# Interface mutations in a minibinder against a Bacillales NADH-quinone oxidoreductase

The target was an NADH-quinone oxidoreductase from Bacillales, possibly a single domain of the protein.

Target sequence: MSEKPSKPKEPSPKQPTLDALVALLKTEVAADAVEEAVINEENGHLPTITVKNEHWLACARLLRYHPEWSCEYLRNLAGVDHETHLEVVYYLINLCTKAEAAVHVRTDRDQPSIASVTPIWPAANWCEREVYDLLGIAFPGHPDLRRIMMPDDWVGHPLRKDYEPLDSEV

Its site comprised a strand around Leu77 to Asp81, a helical surface bearing Trp126, Glu130 and Leu134, and loops spanning Ile148 to Ser168.

Starting 80-residue binder: SMIRKLKRFLRFARRRYYVENLNDDDEDLDFDEDEDDLEVKVRLRPKEPDPTIRPTVDITLLKVKGKWYTIVTSRQEIVN

Modelled complex:
Amino acid sequence: MSEKPSKPKEPSPKQPTLDALVALLKTEVAADAVEEAVINEENGHLPTITVKNEHWLACARLLRYHPEWSCEYLRNLAGVDHETHLEVVYYLINLCTKAEAAVHVRTDRDQPSIASVTPIWPAANWCEREVYDLLGIAFPGHPDLRRIMMPDDWVGHPLRKDYEPLDSEV
Amino acid sequence: SMIRKLKRFLRFARRRYYVENLNDDDEDLDFDEDEDDLEVKVRLRPKEPDPTIRPTVDITLLKVKGKWYTIVTSRQEIVN
Repeated sequence: MSEKPSKPKEPSPKQPTLDALVALLKTEVAADAVEEAVINEENGHLPTITVKNEHWLACARLLRYHPEWSCEYLRNLAGVDHETHLEVVYYLINLCTKAEAAVHVRTDRDQPSIASVTPIWPAANWCEREVYDLLGIAFPGHPDLRRIMMPDDWVGHPLRKDYEPLDSEV
Repeated sequence: SMIRKLKRFLRFARRRYYVENLNDDDEDLDFDEDEDDLEVKVRLRPKEPDPTIRPTVDITLLKVKGKWYTIVTSRQEIVN
């Protein structure tokens, strides 16, 4: 008795957009610029890439200013604390074509650092400060990186997985 | 506990933010942390009168197969 055929998986309508994005970054920035590329079927088939940390600023500039990929709009930004690393996720929109993409940039937990995109998308300013304050990711190139939610004299980053509240009132 | 860390942070955040509980359970984030899968989500809206330039912040504590993830999502509010 043959196996019951599963429903054929339809190609994502966003796969050509993902493929073009990956090819652009690999050609114009670096062959190893993209670490992962997937279609996020659970989120509207959003093209989703992971960009190598050392190439992120160059990739961000390219995505913002390239004549065909001109992602003028940073819709939002999320910081994430995984068990093994930290990351920031950027949600970018080309307003002319309506192409959307999510970009993940990872950093190690020790002295975590991701180049600031505030000079490219000024809307990132306070978003980067919130991620810095709560998760401790530094953003080199940010014009005024300082706490925004916790008091200035707060020690540590309170939503880090490894954060320990002080019992002794140090 | 990750939920205790969130509650402690929220005590300070309430100085500058309205805190909205986005979970089905309204009882002060009283969740069973022993569960293998759990989602705790809150929304912080700035109390300052200029919401067009200060993002709304969502904080999600997500537990998947016993592992915790903390997600800080900044959102811009566009006022026209």

All structures and binding outcomes came from computational prediction, and none was measured. Each mutant was built on and compared with the working design, the best binder up to that point.

## 1. p.Thr52Gly/p.Thr70Pro

Binder loop residue Thr52 had no persistent contact, while Thr70, in strand 4, made a backbone hydrogen bond with target Asp81 and touched Leu159. Computed binding went up, and both mutations were carried forward. Pro70 kept the bond and added packing against target Asp81 and Lys161, and binder Trp68 gained a backbone hydrogen bond to Lys161. Gly52 made no lasting contact, but neither mutation was tested alone.

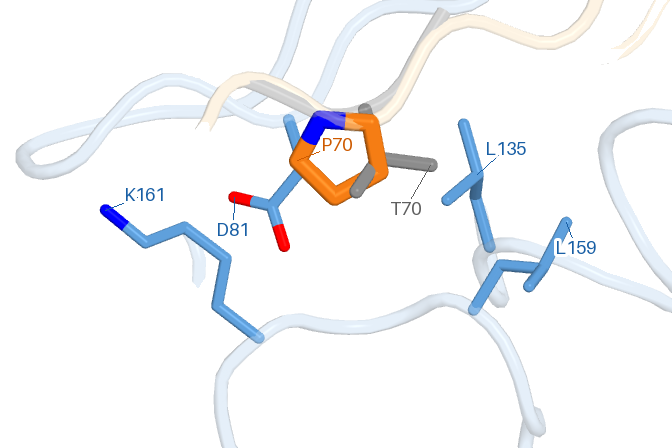
Binder p.Thr70Pro (old side chain gray, new orange) with target Asp81, Leu135, Leu159 and Lys161 (blue). Here and below, any dashes link polar atoms that lie close in one sampled model; the description keeps to bonds found in a majority of the models.

## 2. p.Leu44Tyr

Leu44, in binder strand 2, rested against target Met149. Tyrosine was predicted to be severely damaging and was discarded. The mutant could not be placed reliably on the target, perhaps because the larger ring did not fit.

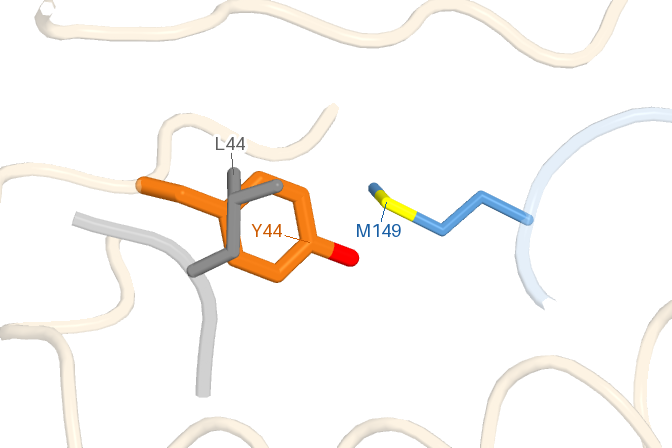
Binder p.Leu44Tyr beside target Met149.

## 3. p.Phe12Ala/p.Lys67Ala

Phe12, in the binder helix, contacted target Met150 and Trp154, while Lys67, in binder strand 4, grazed target Glu83. The pair was predicted to be tolerated but was not adopted. Ala12 touched only Trp154, Ala67 met Glu83, and binder Phe9 shifted from target Met149 toward Pro158 and Leu159. Such repacking may have offset the missing ring.

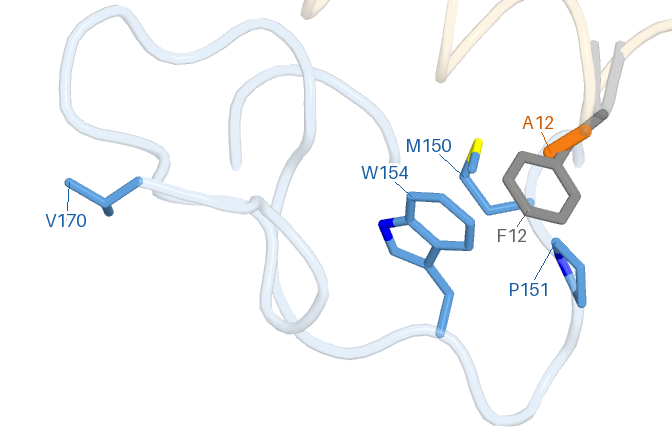
Binder p.Phe12Ala with target Met150, Pro151, Trp154 and Val170.

## 4. p.Ile59Asn

Ile59, in binder strand 3, lay against target Leu159. Computed binding fell sharply, so isoleucine stayed. No dependable bound arrangement emerged, suggesting that a polar amide could not replace this hydrophobic contact.

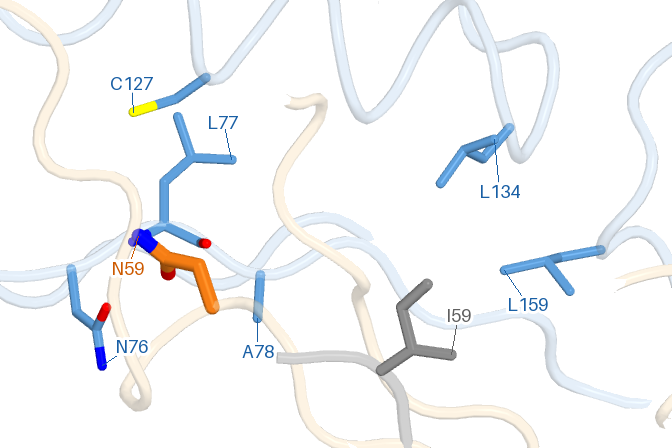
Binder p.Ile59Asn overlaid on the earlier pose, with target residues including Leu134 and Leu159.

## 5. p.Pro55Arg

Pro55, in binder strand 3, touched target Trp126 and Cys127. Arginine was predicted to stabilize the complex and entered the working design. It still contacted Trp126 and formed a salt bridge with target Glu130. This charge pairing probably outweighed the contacts lost between binder Arg54 and target Trp126 and between binder Ile78 and target Tyr73.

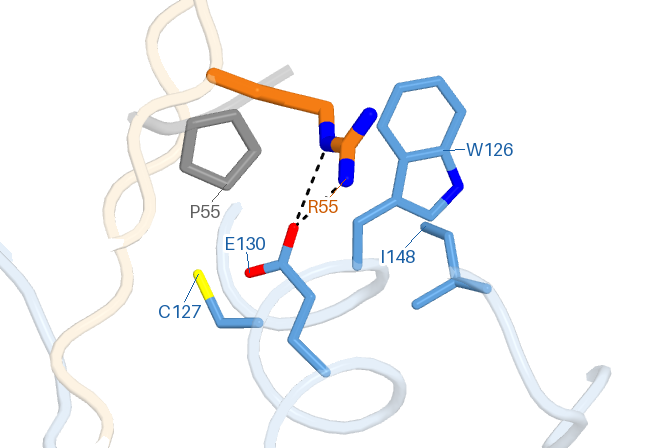
Binder p.Pro55Arg with target Trp126, Cys127, Glu130 and Ile148.

## 6. p.Val57Arg

Val57, further along binder strand 3, contacted target Glu130 and Met149. Arginine was predicted to destabilize the complex greatly and was rejected. Arg57 formed a salt bridge with Glu130, but binder Arg55 lost its own. Position 57 also left Met149, and the binder helix lost contacts with target Trp154 and Arg160. The two arginines may have competed for one carboxylate.

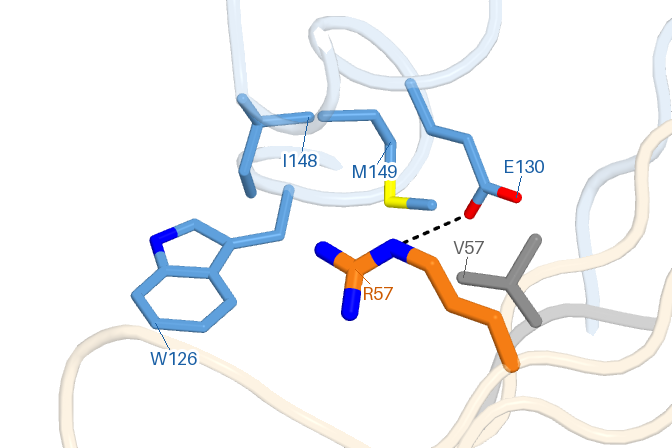
Binder p.Val57Arg with target Trp126, Glu130, Ile148 and Met149.

## 7. p.Ser74His

Ser74, in binder strand 4, paired with the backbone of target Leu77, touched Cys127 and hydrogen-bonded to Glu130. Computed binding went down, and serine was retained. Histidine preserved these contacts, but the salt bridge from binder Arg55 to Glu130 disappeared, possibly through crowding by the ring. A new backbone hydrogen bond from binder Gln76 to target Tyr73 evidently did not compensate.

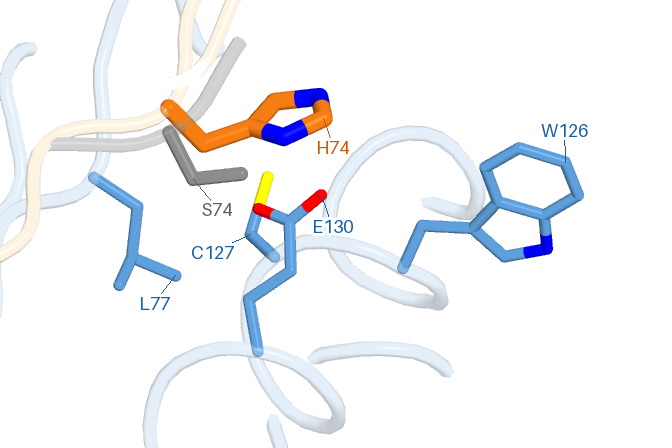
Binder p.Ser74His with target Leu77, Trp126, Cys127 and Glu130.

## 8. p.Phe9Met

Phe9, in the binder helix, sat among target Leu134, Met149 and Met150. Methionine was predicted to be tolerated and was not kept. It exchanged Met149 for target Pro158 and Leu159, while binder Ala13 and Leu44 took up contact with Met149. A flexible hydrophobic chain apparently filled this patch comparably well.

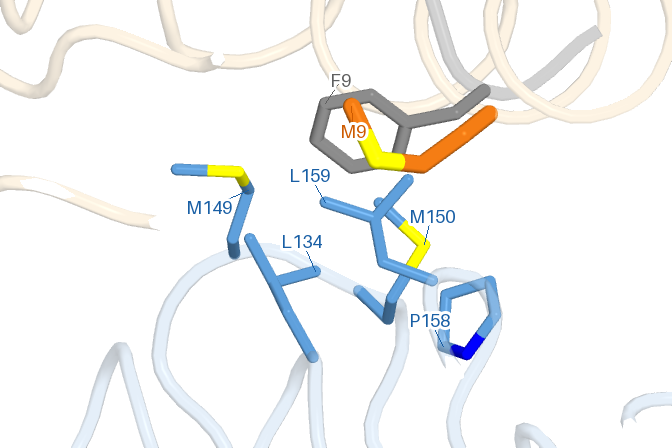
Binder p.Phe9Met among target Leu134, Met149, Met150, Pro158 and Leu159.

## 9. p.Pro70Tyr

Binder Pro70 bonded to the backbone of target Asp81 and pressed against Asp81 and Lys161. Tyrosine was predicted to be highly damaging, so proline remained. The backbone bond survived, but the side chain contacted target Leu159 in place of those two residues. This spot seemed to suit a compact residue better than a large aromatic one.

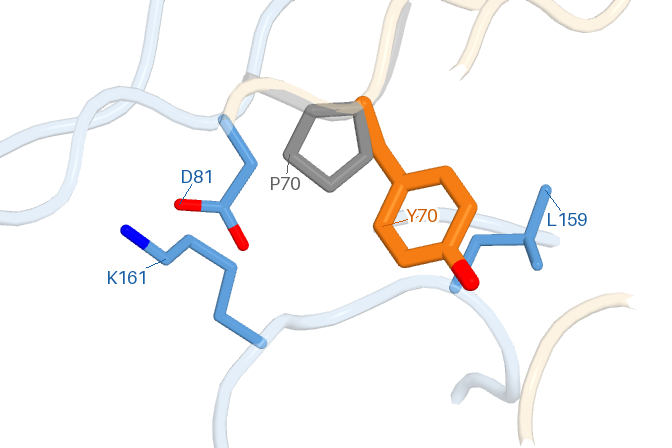
Binder p.Pro70Tyr with target Asp81, Leu159 and Lys161.

## 10. p.Phe12Val

Binder Phe12 now contacted target Met150, Pro151 and Trp154. Valine was predicted to be advantageous and joined the working design. It kept the same partners, and binder Leu44 gained contact with target Met149. Valine may have allowed closer seating while covering more of the patch than alanine had.

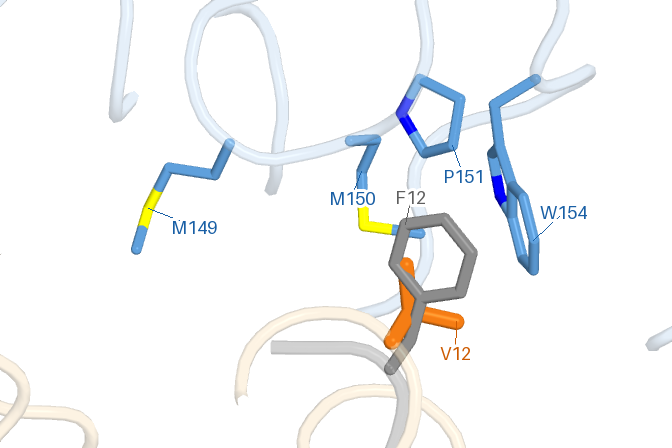
Binder p.Phe12Val with target Met149, Met150, Pro151 and Trp154.

## 11. p.Arg4Lys

Arg4, in the binder helix, had no consistent target partner. Computed binding was essentially unchanged, and arginine stayed. Lysine also remained free of the target, as might be expected for a conservative exchange outside the interface.

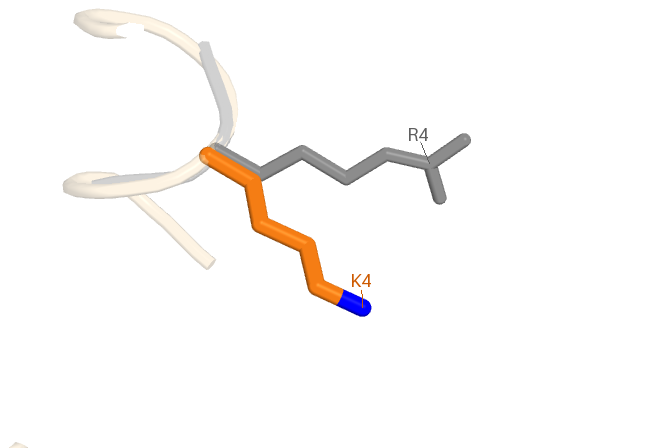
Binder p.Arg4Lys, with no target residue close enough to draw.

## 12. p.Arg8Leu

Arg8, in the binder helix, leaned on target Pro165. Leucine was predicted to be tolerated but was not adopted. It touched the same proline, suggesting that this contact relied on aliphatic carbons more than on charge.

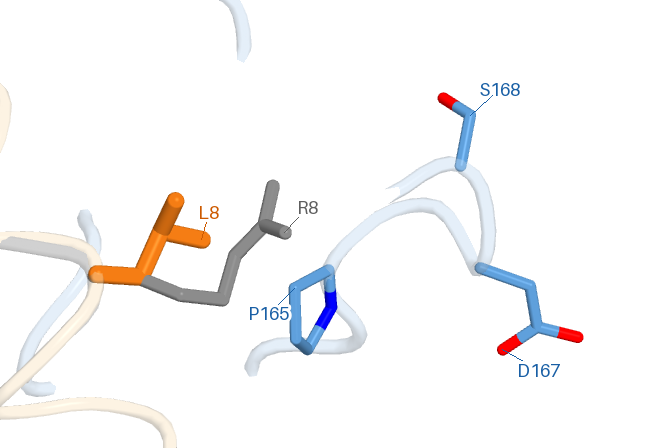
Binder p.Arg8Leu with target Pro165, Asp167 and Ser168.

## 13. p.Ser74Ala

Binder Ser74 hydrogen-bonded to target Glu130, alongside its Leu77 and Cys127 contacts. Computed binding held about level, leaving the working design unchanged. Alanine kept the latter contacts and simply packed against Glu130, while binder Arg11 gained a hydrogen bond to the backbone of target Val170. The hydroxyl appeared dispensable.

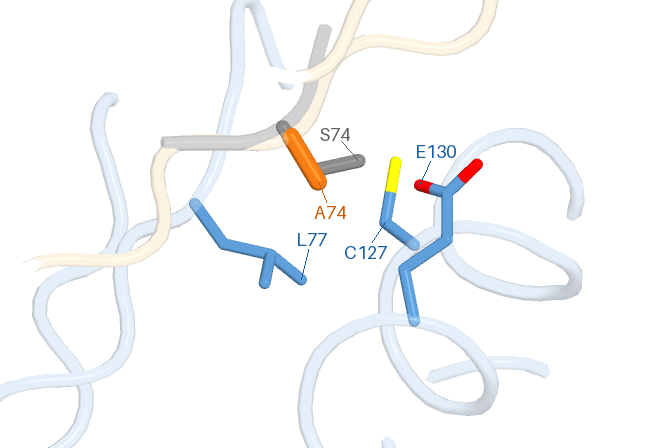
Binder p.Ser74Ala with target Leu77, Cys127 and Glu130.

## 14. p.Arg16Lys

Arg16, in the binder helix, hydrogen-bonded to the backbone of target Ile148 and Met149. Lysine was predicted to be tolerated and was not carried forward. It made no stable contact, but binder Arg8 gained a salt bridge with target Asp167, which may have balanced the loss.

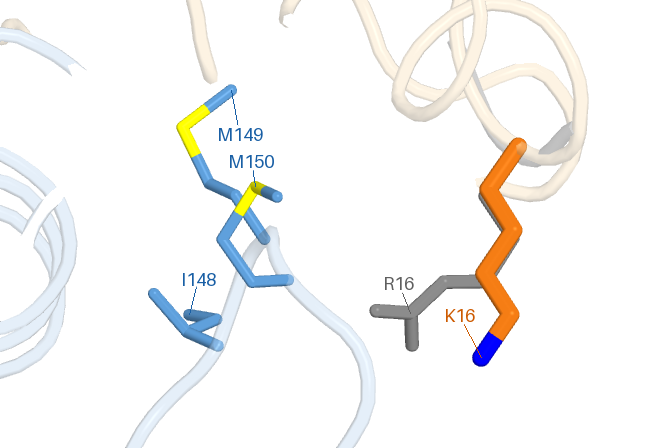
Binder p.Arg16Lys with target Ile148, Met149 and Met150.

## 15. p.Asp34Ser

Asp34, in a binder loop, made no sustained target contact. Computed binding scarcely moved, and aspartate was retained. Serine likewise found no partner, presumably because this position lay away from the site.

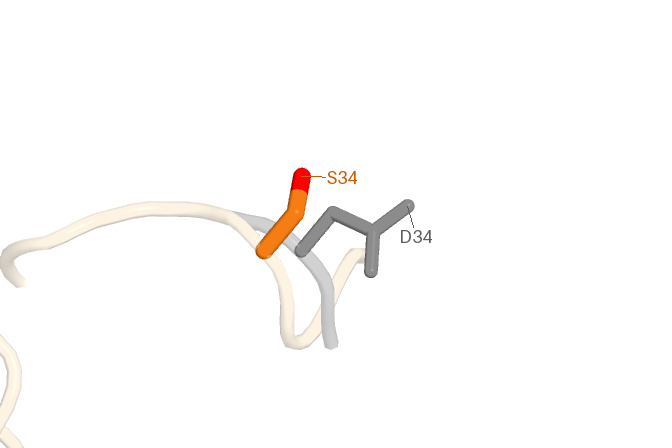
Binder p.Asp34Ser, with no target residue within drawing range.

## 16. p.Arg8Leu/p.Arg16Lys

Binder Arg8 touched target Pro165, and binder Arg16 bonded to the backbone of target Ile148 and Met149. The combination was predicted to be neutral and was set aside. Leu8 maintained the proline contact, while Lys16 only brushed Ile148. Since leucine could supply no compensating salt bridge, the Arg16 bonds probably contributed little.

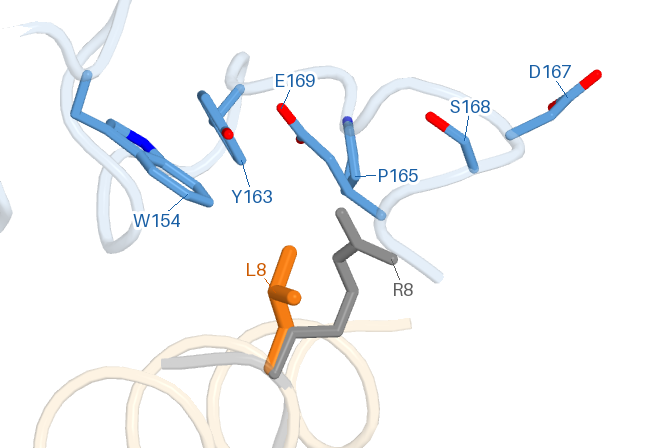
Binder p.Arg8Leu with target residues including Trp154, Tyr163 and Pro165.

## 17. p.Phe31Tyr/p.Ser74Ala

Binder loop residue Phe31 lacked a regular partner, whereas binder Ser74 engaged target Leu77, Cys127 and Glu130. The pair was predicted to be tolerated, and neither mutation was kept. Tyr31 stayed off the interface, and Ala74 again replaced the Glu130 hydrogen bond with packing, consistent with small size mattering more than polarity there.

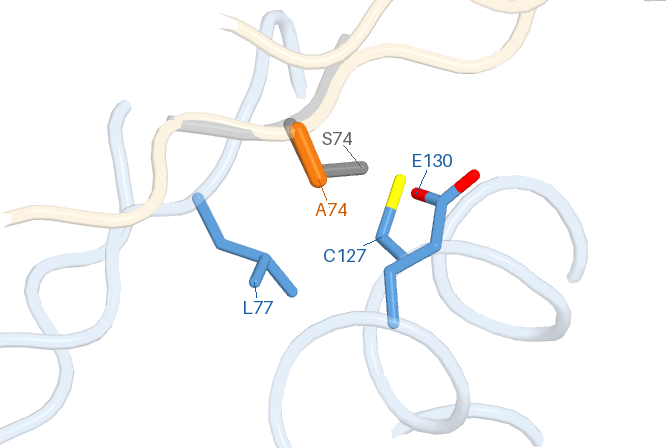
Binder p.Ser74Ala in the double mutant, with target Leu77, Cys127 and Glu130.

## 18. p.Lys5Arg

Lys5, in the binder helix, hydrogen-bonded to the backbone of target Arg160, Lys161 and Tyr163 and lay against Tyr163. Arginine was predicted to destabilize the complex and was rejected. It reproduced those contacts, although binder Met2 lost its contact with target Lys161. The contacts did not clearly explain the decline, but the smaller lysine head group may have fitted this loop better.

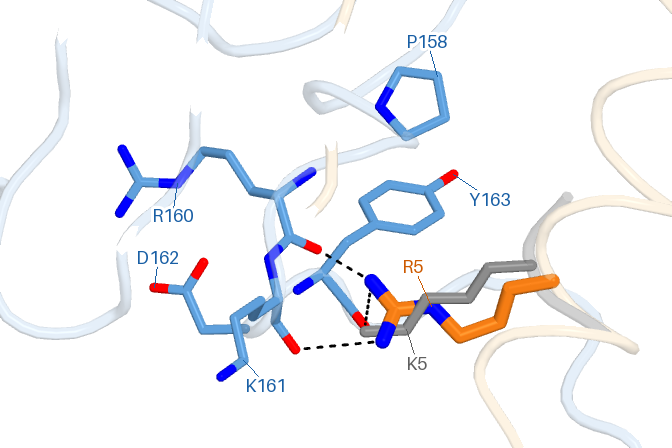
Binder p.Lys5Arg with target residues including Arg160, Lys161 and Tyr163.

## The final design and what the predictions favored

The best design was mutant 10, carrying p.Phe12Val/p.Thr52Gly/p.Pro55Arg/p.Thr70Pro. Its computed binding was far better than that of the starting binder, and its interface was predicted with confidence.

Final sequence: SMIRKLKRFLRVARRRYYVENLNDDDEDLDFDEDEDDLEVKVRLRPKEPDPGIRRTVDITLLKVKGKWYPIVTSRQEIVN

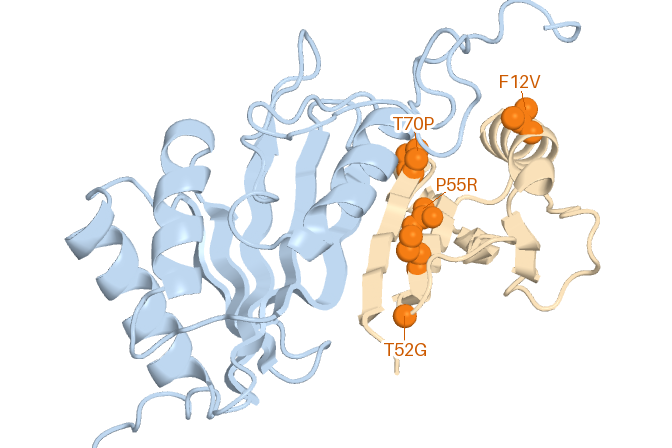
The final complex, with the target pale blue, the binder pale orange and side chains differing from the start as orange spheres.

The predictions favored a binder whose strand 4 paired through positions 70, 72 and 74 with the backbone of target Asp81, Gly79 and Leu77. Compact residues suited this strand: proline at 70, and serine or alanine at 74. Target Glu130 was best served by arginine at binder position 55, with valine retained at 57.

Against the target loops, the models favored hydrophobic binder side chains of fitting size: phenylalanine or methionine at 9, valine at 12, leucine at 44 and isoleucine at 59. Lysine at 5 was preferred for bonding to the loop backbone, while positions 4, 8, 16, 31, 34 and 67 accepted the substitutions tried. The predictions argued against bulky rings at 44, 70 or 74, a polar amide at 59, and arginine at 5 or 57.